Engineer: The target is a Listeriaceae protein containing a two component regulator three Y domain. Its site is a face of strands and adjoining loops, rich in lysines and aromatic rings.

The target sequence: MENKIEQASIQHVEVFFNKAYLQIKAMSTDPNQELMYAFYVYKTGEVDAIEKSAYKKFDTHQLEITAPGEYRVKVFAKNKNTGKVMTQSSKTVQYTMIKDY

The starting minibinder, 67 residues long: SELALMLTELKSLLEQFTSENDKHDGRDWYKKNKPQMEAAMAKAPGSKEAKELDATMKEMEAWLASS

The predicted pose of the binder on its target:
């Protein structure tokens, strides 16, 4: 059995809308603060990502959504010292453009 | 080094990418990252790391193009 040294991990990618803003968080454990995060955002039915961020140290991202539809996110979490990457996708979420009540 | 980090990242993705969704998303990742890898290789032409990165890029390209 492998004896684990504490390592970074991504458990899931949380996505939700706050009004028109898609809020994204990589839910991770990163005890040595070695990860850099890139977020690719996809709308169902479109071939290309609508957003491709650069790698950054923040485990969050957001963008304004201007069209109703179904969205998902793929996170790339790269160890900045080794270059090893982990990827994780979110569940899909719907945006309906419903205004505040 | 920059090339060694890029090589490790590319190899990590090749190991993880298995599905058609991964192929779709991987084409998108490759489109964004290929120019950066080429620029880095140009800084150290003929180096062992540049040759390994080039070979691994060709492997990724073949996988992304497969149907």
């Amino acid at each position: 059995m492998e004896n684990k040294i504490e390592q970074a991990s991504i458990q899931h990618v949380e996505v939700f809308f706050n009004k028109a803003y898609l809020q994204i968080k990589a839910m991770s454990t990163d005890p040595n603060q070695e990860l850099m995060y890139a977020f690719y955002v996809y709308k169902t039915g479109e071939v290309d990502a609508i957003e491709k961020s650069a790698y950054k140290k923040f485990d969050t991202h957001q963008l304004e959504i201007t069209a109703p539809g179904e969205y998902r996110v793929k996170v790339f979490a790269k160890n900045k010292n080794t270059g090893k990457v982990m990827t994780q996708s979110s569940k899909t979420v719907q945006y309906t453009m419903i205004k505040d009540y | 080094s920059e090339l060694a980090l890029m090589l490790t990242e590319l190899k990590s993705l090749l190991e993880q990418f298995t599905s058609e969704n991964d192929k779709h998303d991987g084409r998108d990742w490759y489109k964004k990252n290929k120019p950066q890898m080429e620029a880095a290789m140009a800084k150290a032409p003929g180096s062992k790391e540049a040759k390994e990165l080039d070979a691994t890029m060709k492997e990724m390209e073949a996988w992304l193009a497969s149907s």

Analyst: Every structure and binding effect here, however plausible, is computed rather than measured.

Engineer: Is the binder substitution Thr8→Val tolerated without loss of affinity?

Analyst: Yes, predicted affinity is about unchanged. In the first helix, either side chain rests against target Thr82, Gly83 and Lys84, so the hydroxyl seems dispensable. The starting design remains the baseline, which each candidate builds on and is compared with.

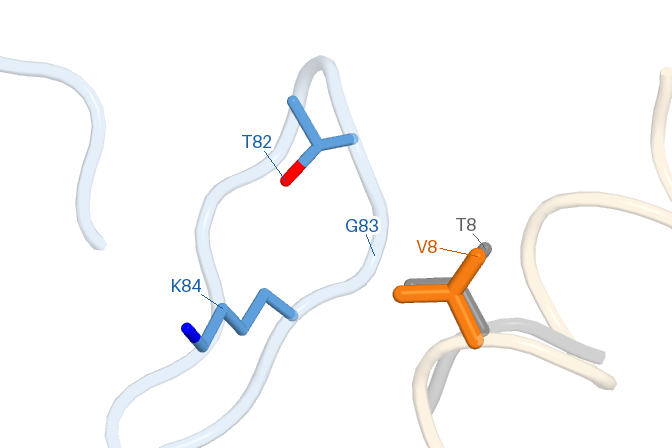
Thr8→Val, with the old side chain gray, the new one orange, and target Thr82, Gly83 and Lys84 blue. Only one of the repeated predictions is pictured each time, with dashes for its possible hydrogen bonds; only those that persist from model to model count as bonds in the text.

Engineer: How should Thr8→Val with Gln16→Pro rank against the baseline?

Analyst: Far below it, with no reliable complex predicted. Gln16, in the first helix, hydrogen-bonds to target Thr87 and the backbone of Val85. Proline cannot replace those bonds and strains helices, making it the likelier cause, since Val8 alone is neutral.

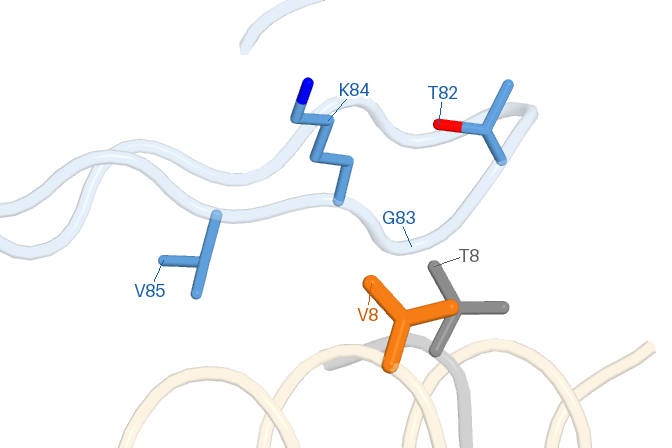
Thr8→Val in the double variant, laid onto the baseline pose by target Thr82 and Lys84.

Engineer: Judge Leu5→Arg: does binding drop?

Analyst: Yes, predicted binding drops sharply, and the binder's placement becomes uncertain. Leu5, early in the first helix, lies against target Thr82 and Gly83. That loop is flanked by lysines, which may repel arginine.

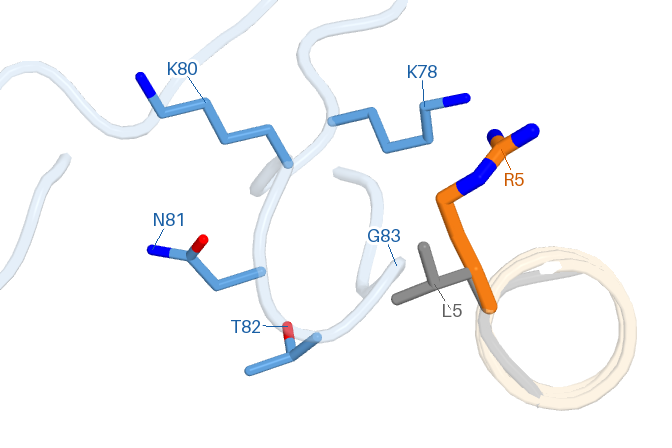
Leu5→Arg on the baseline pose, near target Lys80, Thr82 and Gly83.

Engineer: Does Asp28→Leu reduce affinity?

Analyst: Yes, modelled affinity seems to fall greatly, with no dependable pose. From the second helix, Asp28 forms a salt bridge with target Lys52 and hydrogen-bonds to Tyr42 and the backbone of Ala49. Leucine can supply none of these polar links.

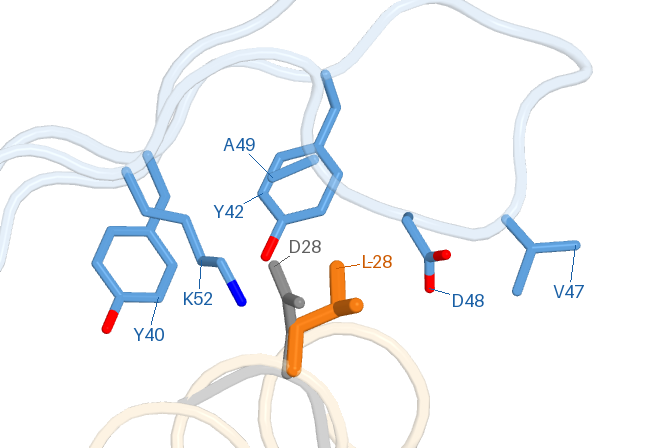
Asp28→Leu on the baseline pose, among target Tyr42, Ala49 and Lys52.

Engineer: Is binding enhanced by Asp22→Tyr?

Analyst: No, it is predicted to be greatly diminished, without a settled complex. Asp22, in the loop between the first two helices, pairs with target Lys74. A bulky neutral ring presumably forfeits that attraction.

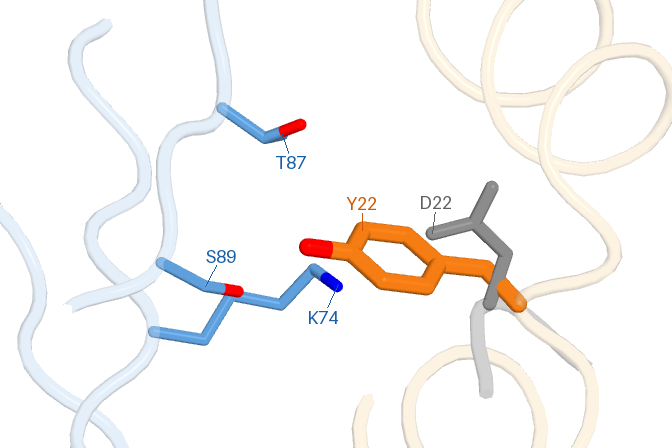
Asp22→Tyr on the baseline pose, near target Lys74 and Thr87.

Engineer: Is Trp29→Glu tolerated?

Analyst: No, much of the predicted affinity is lost, along with any clear pose. Trp29, in the second helix, covers target Tyr40 and Phe76. Those rings probably need a broad nonpolar partner, which glutamate cannot provide.

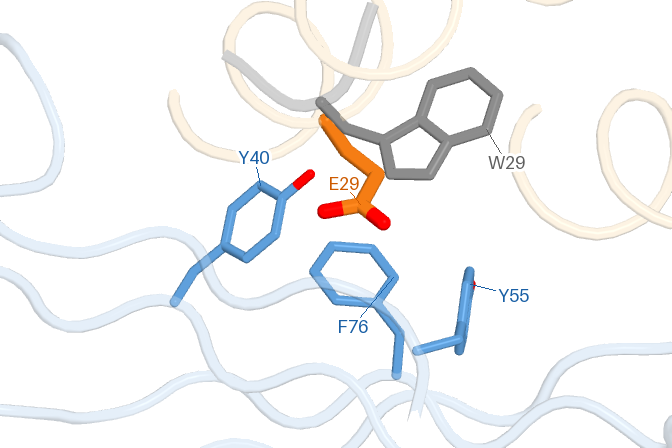
Trp29→Glu on the baseline pose, facing target Tyr40 and Phe76.

Engineer: Where does Glu9→Leu rank?

Analyst: Far below the baseline, with no convincing complex predicted. Glu9, in the first helix, hydrogen-bonds to target Tyr55 and pairs with Lys78. Leucine could keep the backbone bond to target Gly83, but neither of those side-chain interactions.

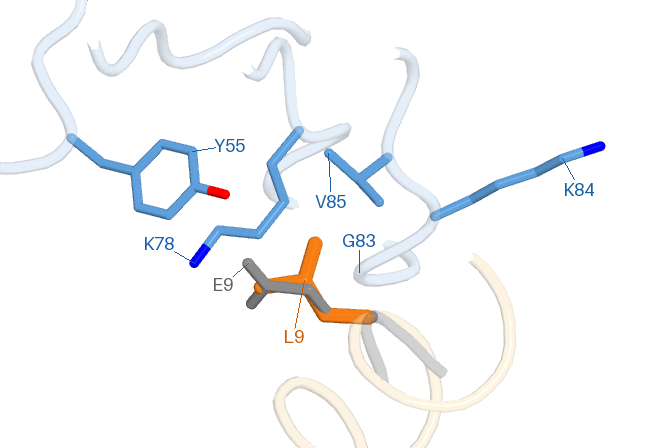
Glu9→Leu on the baseline pose, by target Tyr55, Lys78 and Gly83.

Engineer: Judge Lys32→Asn: does binding drop?

Analyst: No, predicted binding climbs. Lys32, in the second helix, only grazes target Tyr40, Lys52 and Ser53. Asparagine hydrogen-bonds to Tyr40 and rests against Lys52, while binder Phe17 gains contact with target Phe76. Removing a positive charge near a lysine may also help. This candidate becomes the baseline.

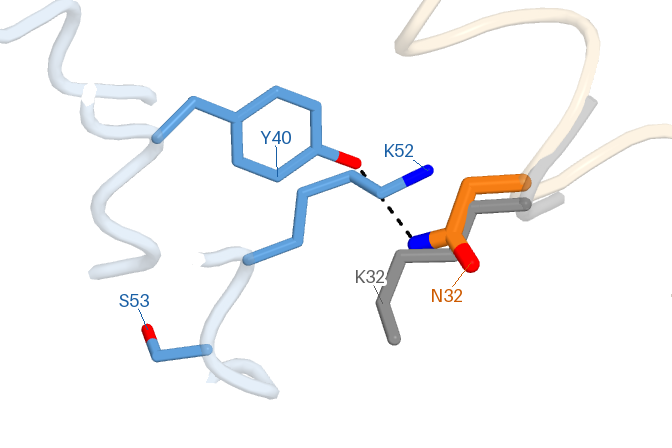
Lys32→Asn beside target Tyr40, Lys52 and Ser53.

Engineer: Does Gln16→Met reduce affinity?

Analyst: Yes, computed affinity seems to decrease. Methionine touches target Met86 and Thr87 but gives up glutamine's hydrogen bonds to the backbone of Val85 and Thr87. Packing alone apparently cannot compensate.

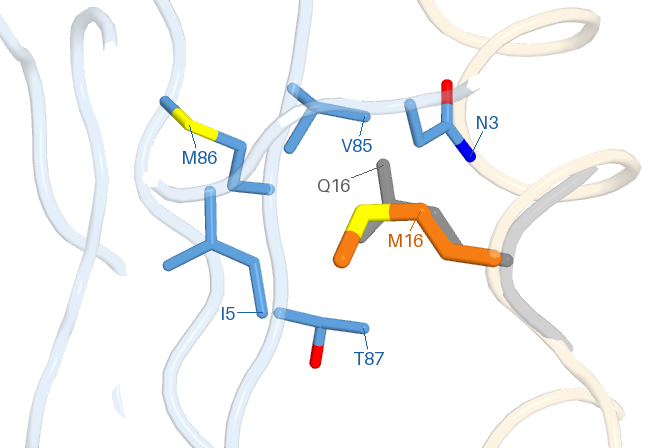
Gln16→Met against target Val85, Met86 and Thr87.

Engineer: Is binding enhanced by Asp25→Ala with Gln36→Pro?

Analyst: Yes, predicted binding is enhanced, and both second-helix substitutions enter the baseline. Asp25 touches target Tyr42 and forms salt bridges with Arg72 and Lys74, whereas alanine merely touches Lys74. Binder Glu20 now pairs with that lysine, Asp22 leans against it, and Gln16 gains a hydrogen bond to target Thr87.

Meanwhile, binder His24 and Asn32 lose their hydrogen bonds to the target, and Glu9 its packing against target Lys78. Position 36 has no steady contact before or after. These mixed changes don't fully explain the gain, and neither substitution can be credited alone.

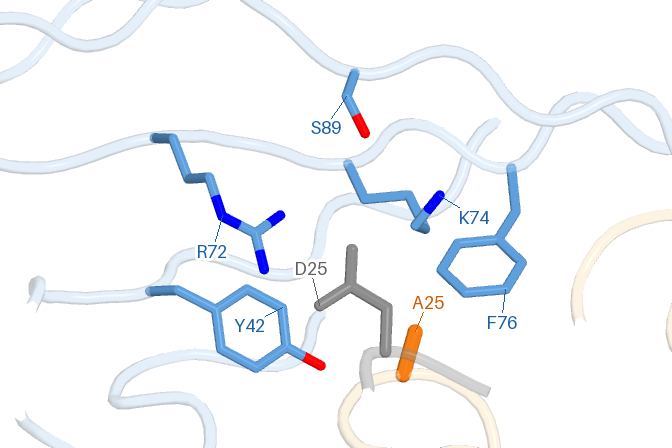
Asp25→Ala near target Tyr42, Arg72 and Lys74.

Engineer: Is Asp28→Asn tolerated without loss of affinity?

Analyst: No, the predicted loss is large and the pose unreliable. Asparagine keeps the size and can hydrogen-bond, but cannot form the salt bridge with target Lys52. Together with the leucine result, this suggests the carboxylate matters, even with target Asp48 nearby.

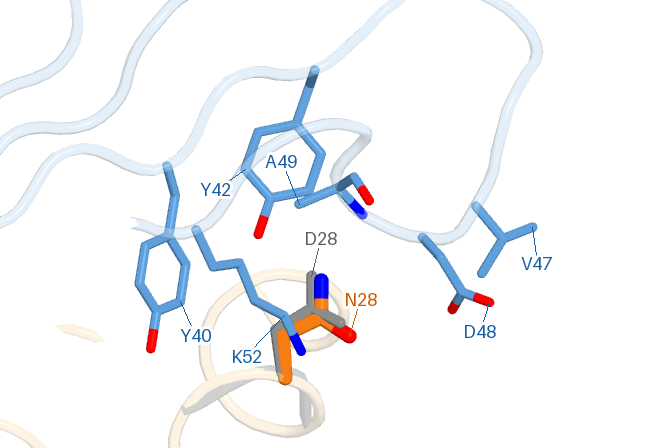
Asp28→Asn on the baseline pose, among target Tyr42, Asp48 and Lys52.

Engineer: How does Gln16→Pro rank by itself?

Analyst: Far below the baseline, with no trustworthy complex predicted. Glutamine here touches and hydrogen-bonds to target Thr87. Proline costs more than methionine does, plausibly because it also distorts the helix.

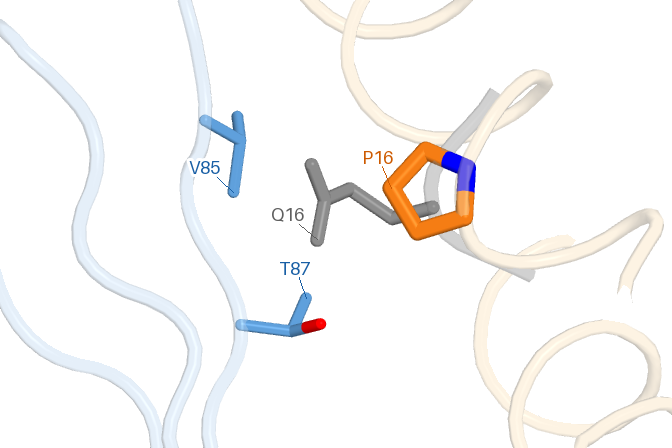
Gln16→Pro on the baseline pose, beside target Val85 and Thr87.

Engineer: Judge Glu20→Ile: does binding drop?

Analyst: Yes, modelled binding drops steeply, leaving the placement unclear. Glu20, late in the first helix, has a salt bridge with target Lys74 in this baseline. Isoleucine has no charge to sustain it, which likely explains the drop.

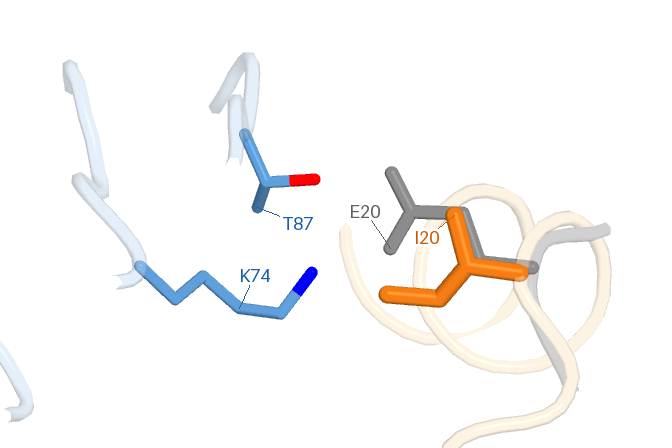
Glu20→Ile on the baseline pose, near target Lys74 and Thr87.

Engineer: Does His24→Arg with Ala25→Asp reduce affinity?

Analyst: Yes, predicted affinity seems to decrease. His24, in the second helix, rests on target Tyr42 and Val47, whereas arginine sits near the like-charged target Arg72. Asp25 regains its salt bridges and hydrogen-bonds to Tyr42, and binder Asn32 again bonds to target Tyr40, but Glu20 loses its pairing with target Lys74. Repulsion or competition for that lysine could be responsible, and this pair doesn't separate them.

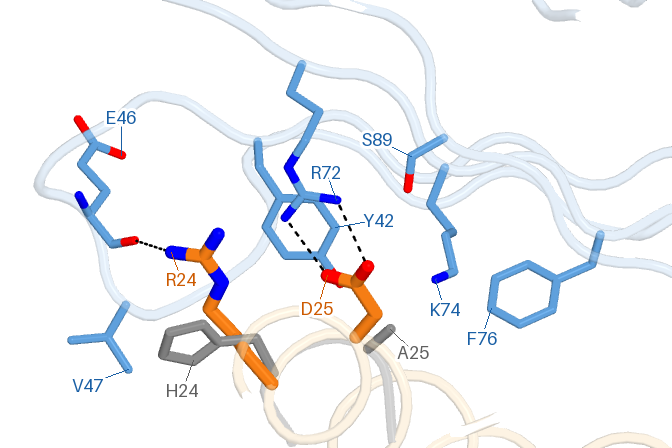
His24→Arg and Ala25→Asp near target Tyr42, Val47, Arg72 and Lys74.

Engineer: Is binding enhanced by Asp22→Asn?

Analyst: No, predicted binding is greatly diminished, with no firm pose. Asp22 both touches and pairs with target Lys74. Asparagine is nearly the same shape, which points to the missing charge.

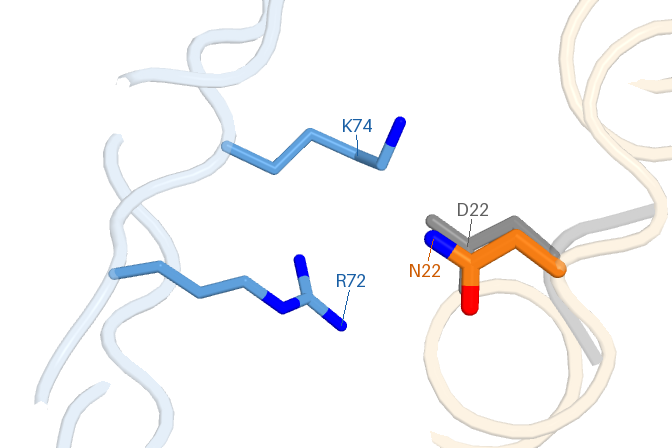
Asp22→Asn on the baseline pose, by target Arg72 and Lys74.

Engineer: Is Glu9→Lys tolerated?

Analyst: No, computed affinity falls heavily, and no credible complex emerges. The partner of target Tyr55 and Lys78 becomes positive, probably turning attraction into repulsion. Since leucine also fares badly, this position seems to need an acid.

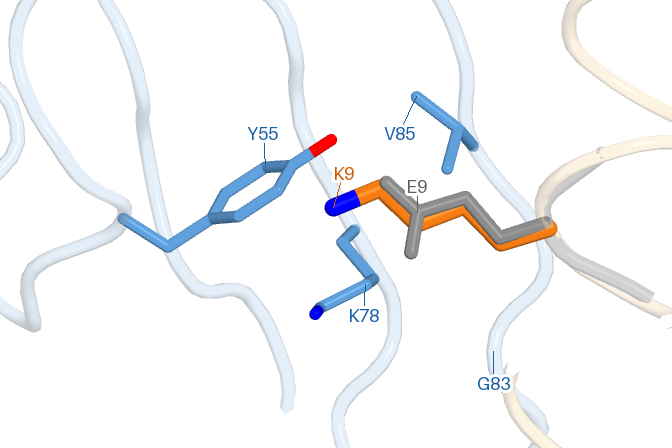
Glu9→Lys on the baseline pose, facing target Tyr55 and Lys78.

Engineer: How does Asp22→Tyr rank on the present baseline?

Analyst: Far below it, again with no reliable predicted pose. Binder Glu20 now shares target Lys74, but apparently cannot stand in for the salt bridge from Asp22.

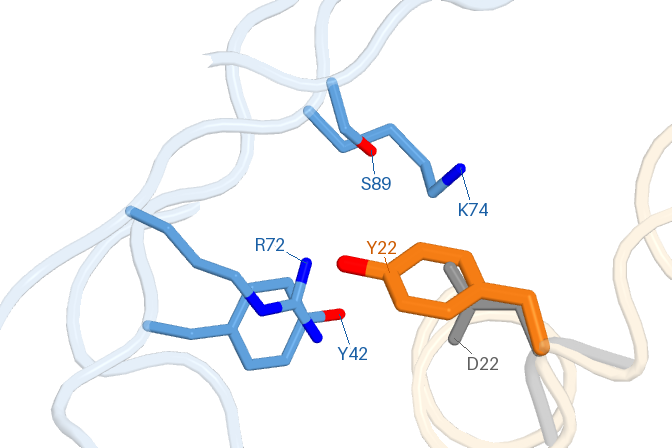
Asp22→Tyr on the baseline pose, near target Tyr42, Arg72 and Lys74.

Engineer: Judge Asn32→Asp: does binding drop?

Analyst: No, predicted binding climbs, and Asp32 joins the baseline. Asn32 by now only brushes target Tyr40 and Lys52, whereas aspartate forms a salt bridge with Lys52. Binder Asp28 trades its own bridge to that lysine for a hydrogen bond from its backbone. The progression from positive to neutral to negative at position 32 suggests that complementary charge drives the gains.

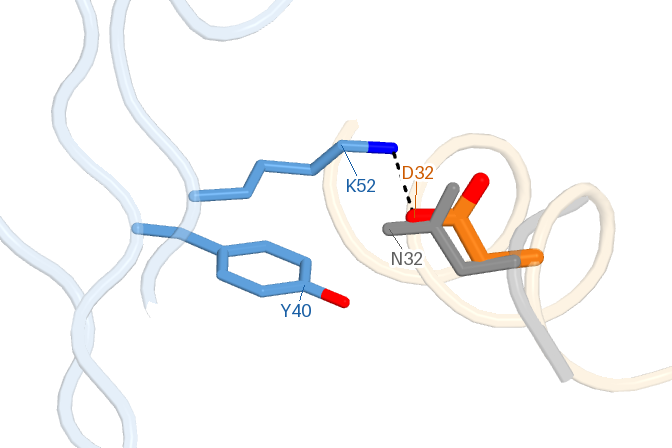
Asn32→Asp beside target Tyr40 and Lys52.

Engineer: Does Asp28→Asn with Asp32→Pro reduce affinity?

Analyst: Yes, modelled affinity seems to fall greatly, with no settled pose. Both acids near target Lys52 disappear, and proline may disrupt the second helix. Asp28→Asn alone is very costly on an earlier baseline, so proline's share is unknown.

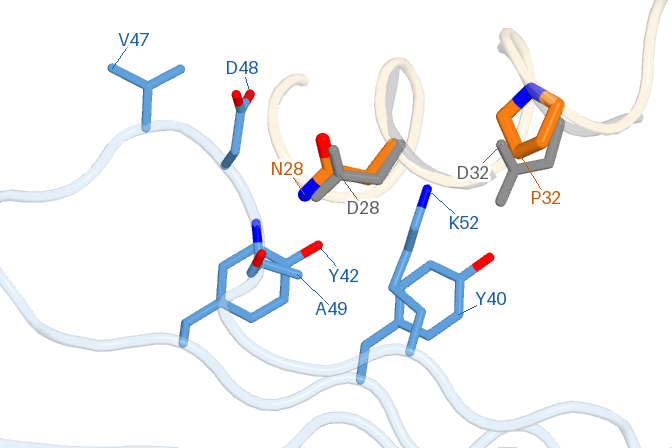
Asp28→Asn and Asp32→Pro on the baseline pose, by target Tyr40, Tyr42 and Lys52.

Engineer: Which candidate is best overall?

Analyst: The one carrying Asp25→Ala, Lys32→Asp and Gln36→Pro. It ranks far above the start, with a confidently predicted interface.

Its sequence: SELALMLTELKSLLEQFTSENDKHAGRDWYKDNKPPMEAAMAKAPGSKEAKELDATMKEMEAWLASS

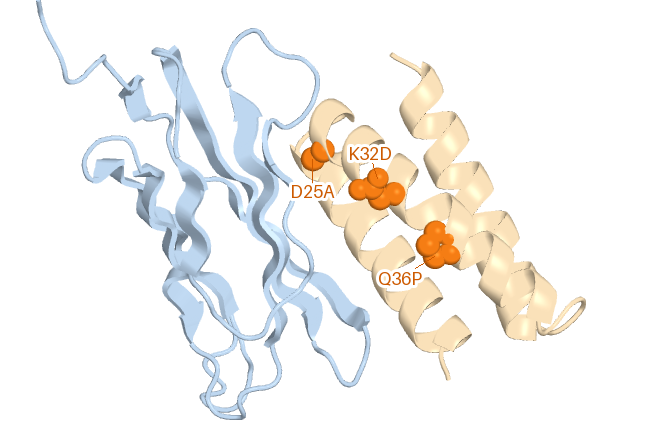
The final complex, with the target pale blue, the binder pale orange and the substituted side chains as orange spheres.

Engineer: What does this target want from a binder?

Analyst: The predictions favor acids facing its lysines: binder Glu9 for target Lys78, Glu20 and Asp22 for Lys74, and Asp32 for Lys52, with binder Asp28 hydrogen-bonding to target Tyr42 and Ala49. They favor nonpolar cover too, with binder Trp29 over target Tyr40 and Phe76, and Leu5 against Thr82. Binder Leu13 and Phe17 also meet Phe76, though neither is varied. Position 16 does best with glutamine, which can hydrogen-bond to target Thr87, while position 8 accepts threonine or valine.

They disfavor neutralizing the acids at 9, 20, 22 or 28, placing positive charge at 5, 9 or 32, putting an acid at 29, and introducing proline at 16. Yet a salt bridge is not always worth keeping: the best candidate does without those of Asp25, and its neighboring acids engage target Lys74 instead.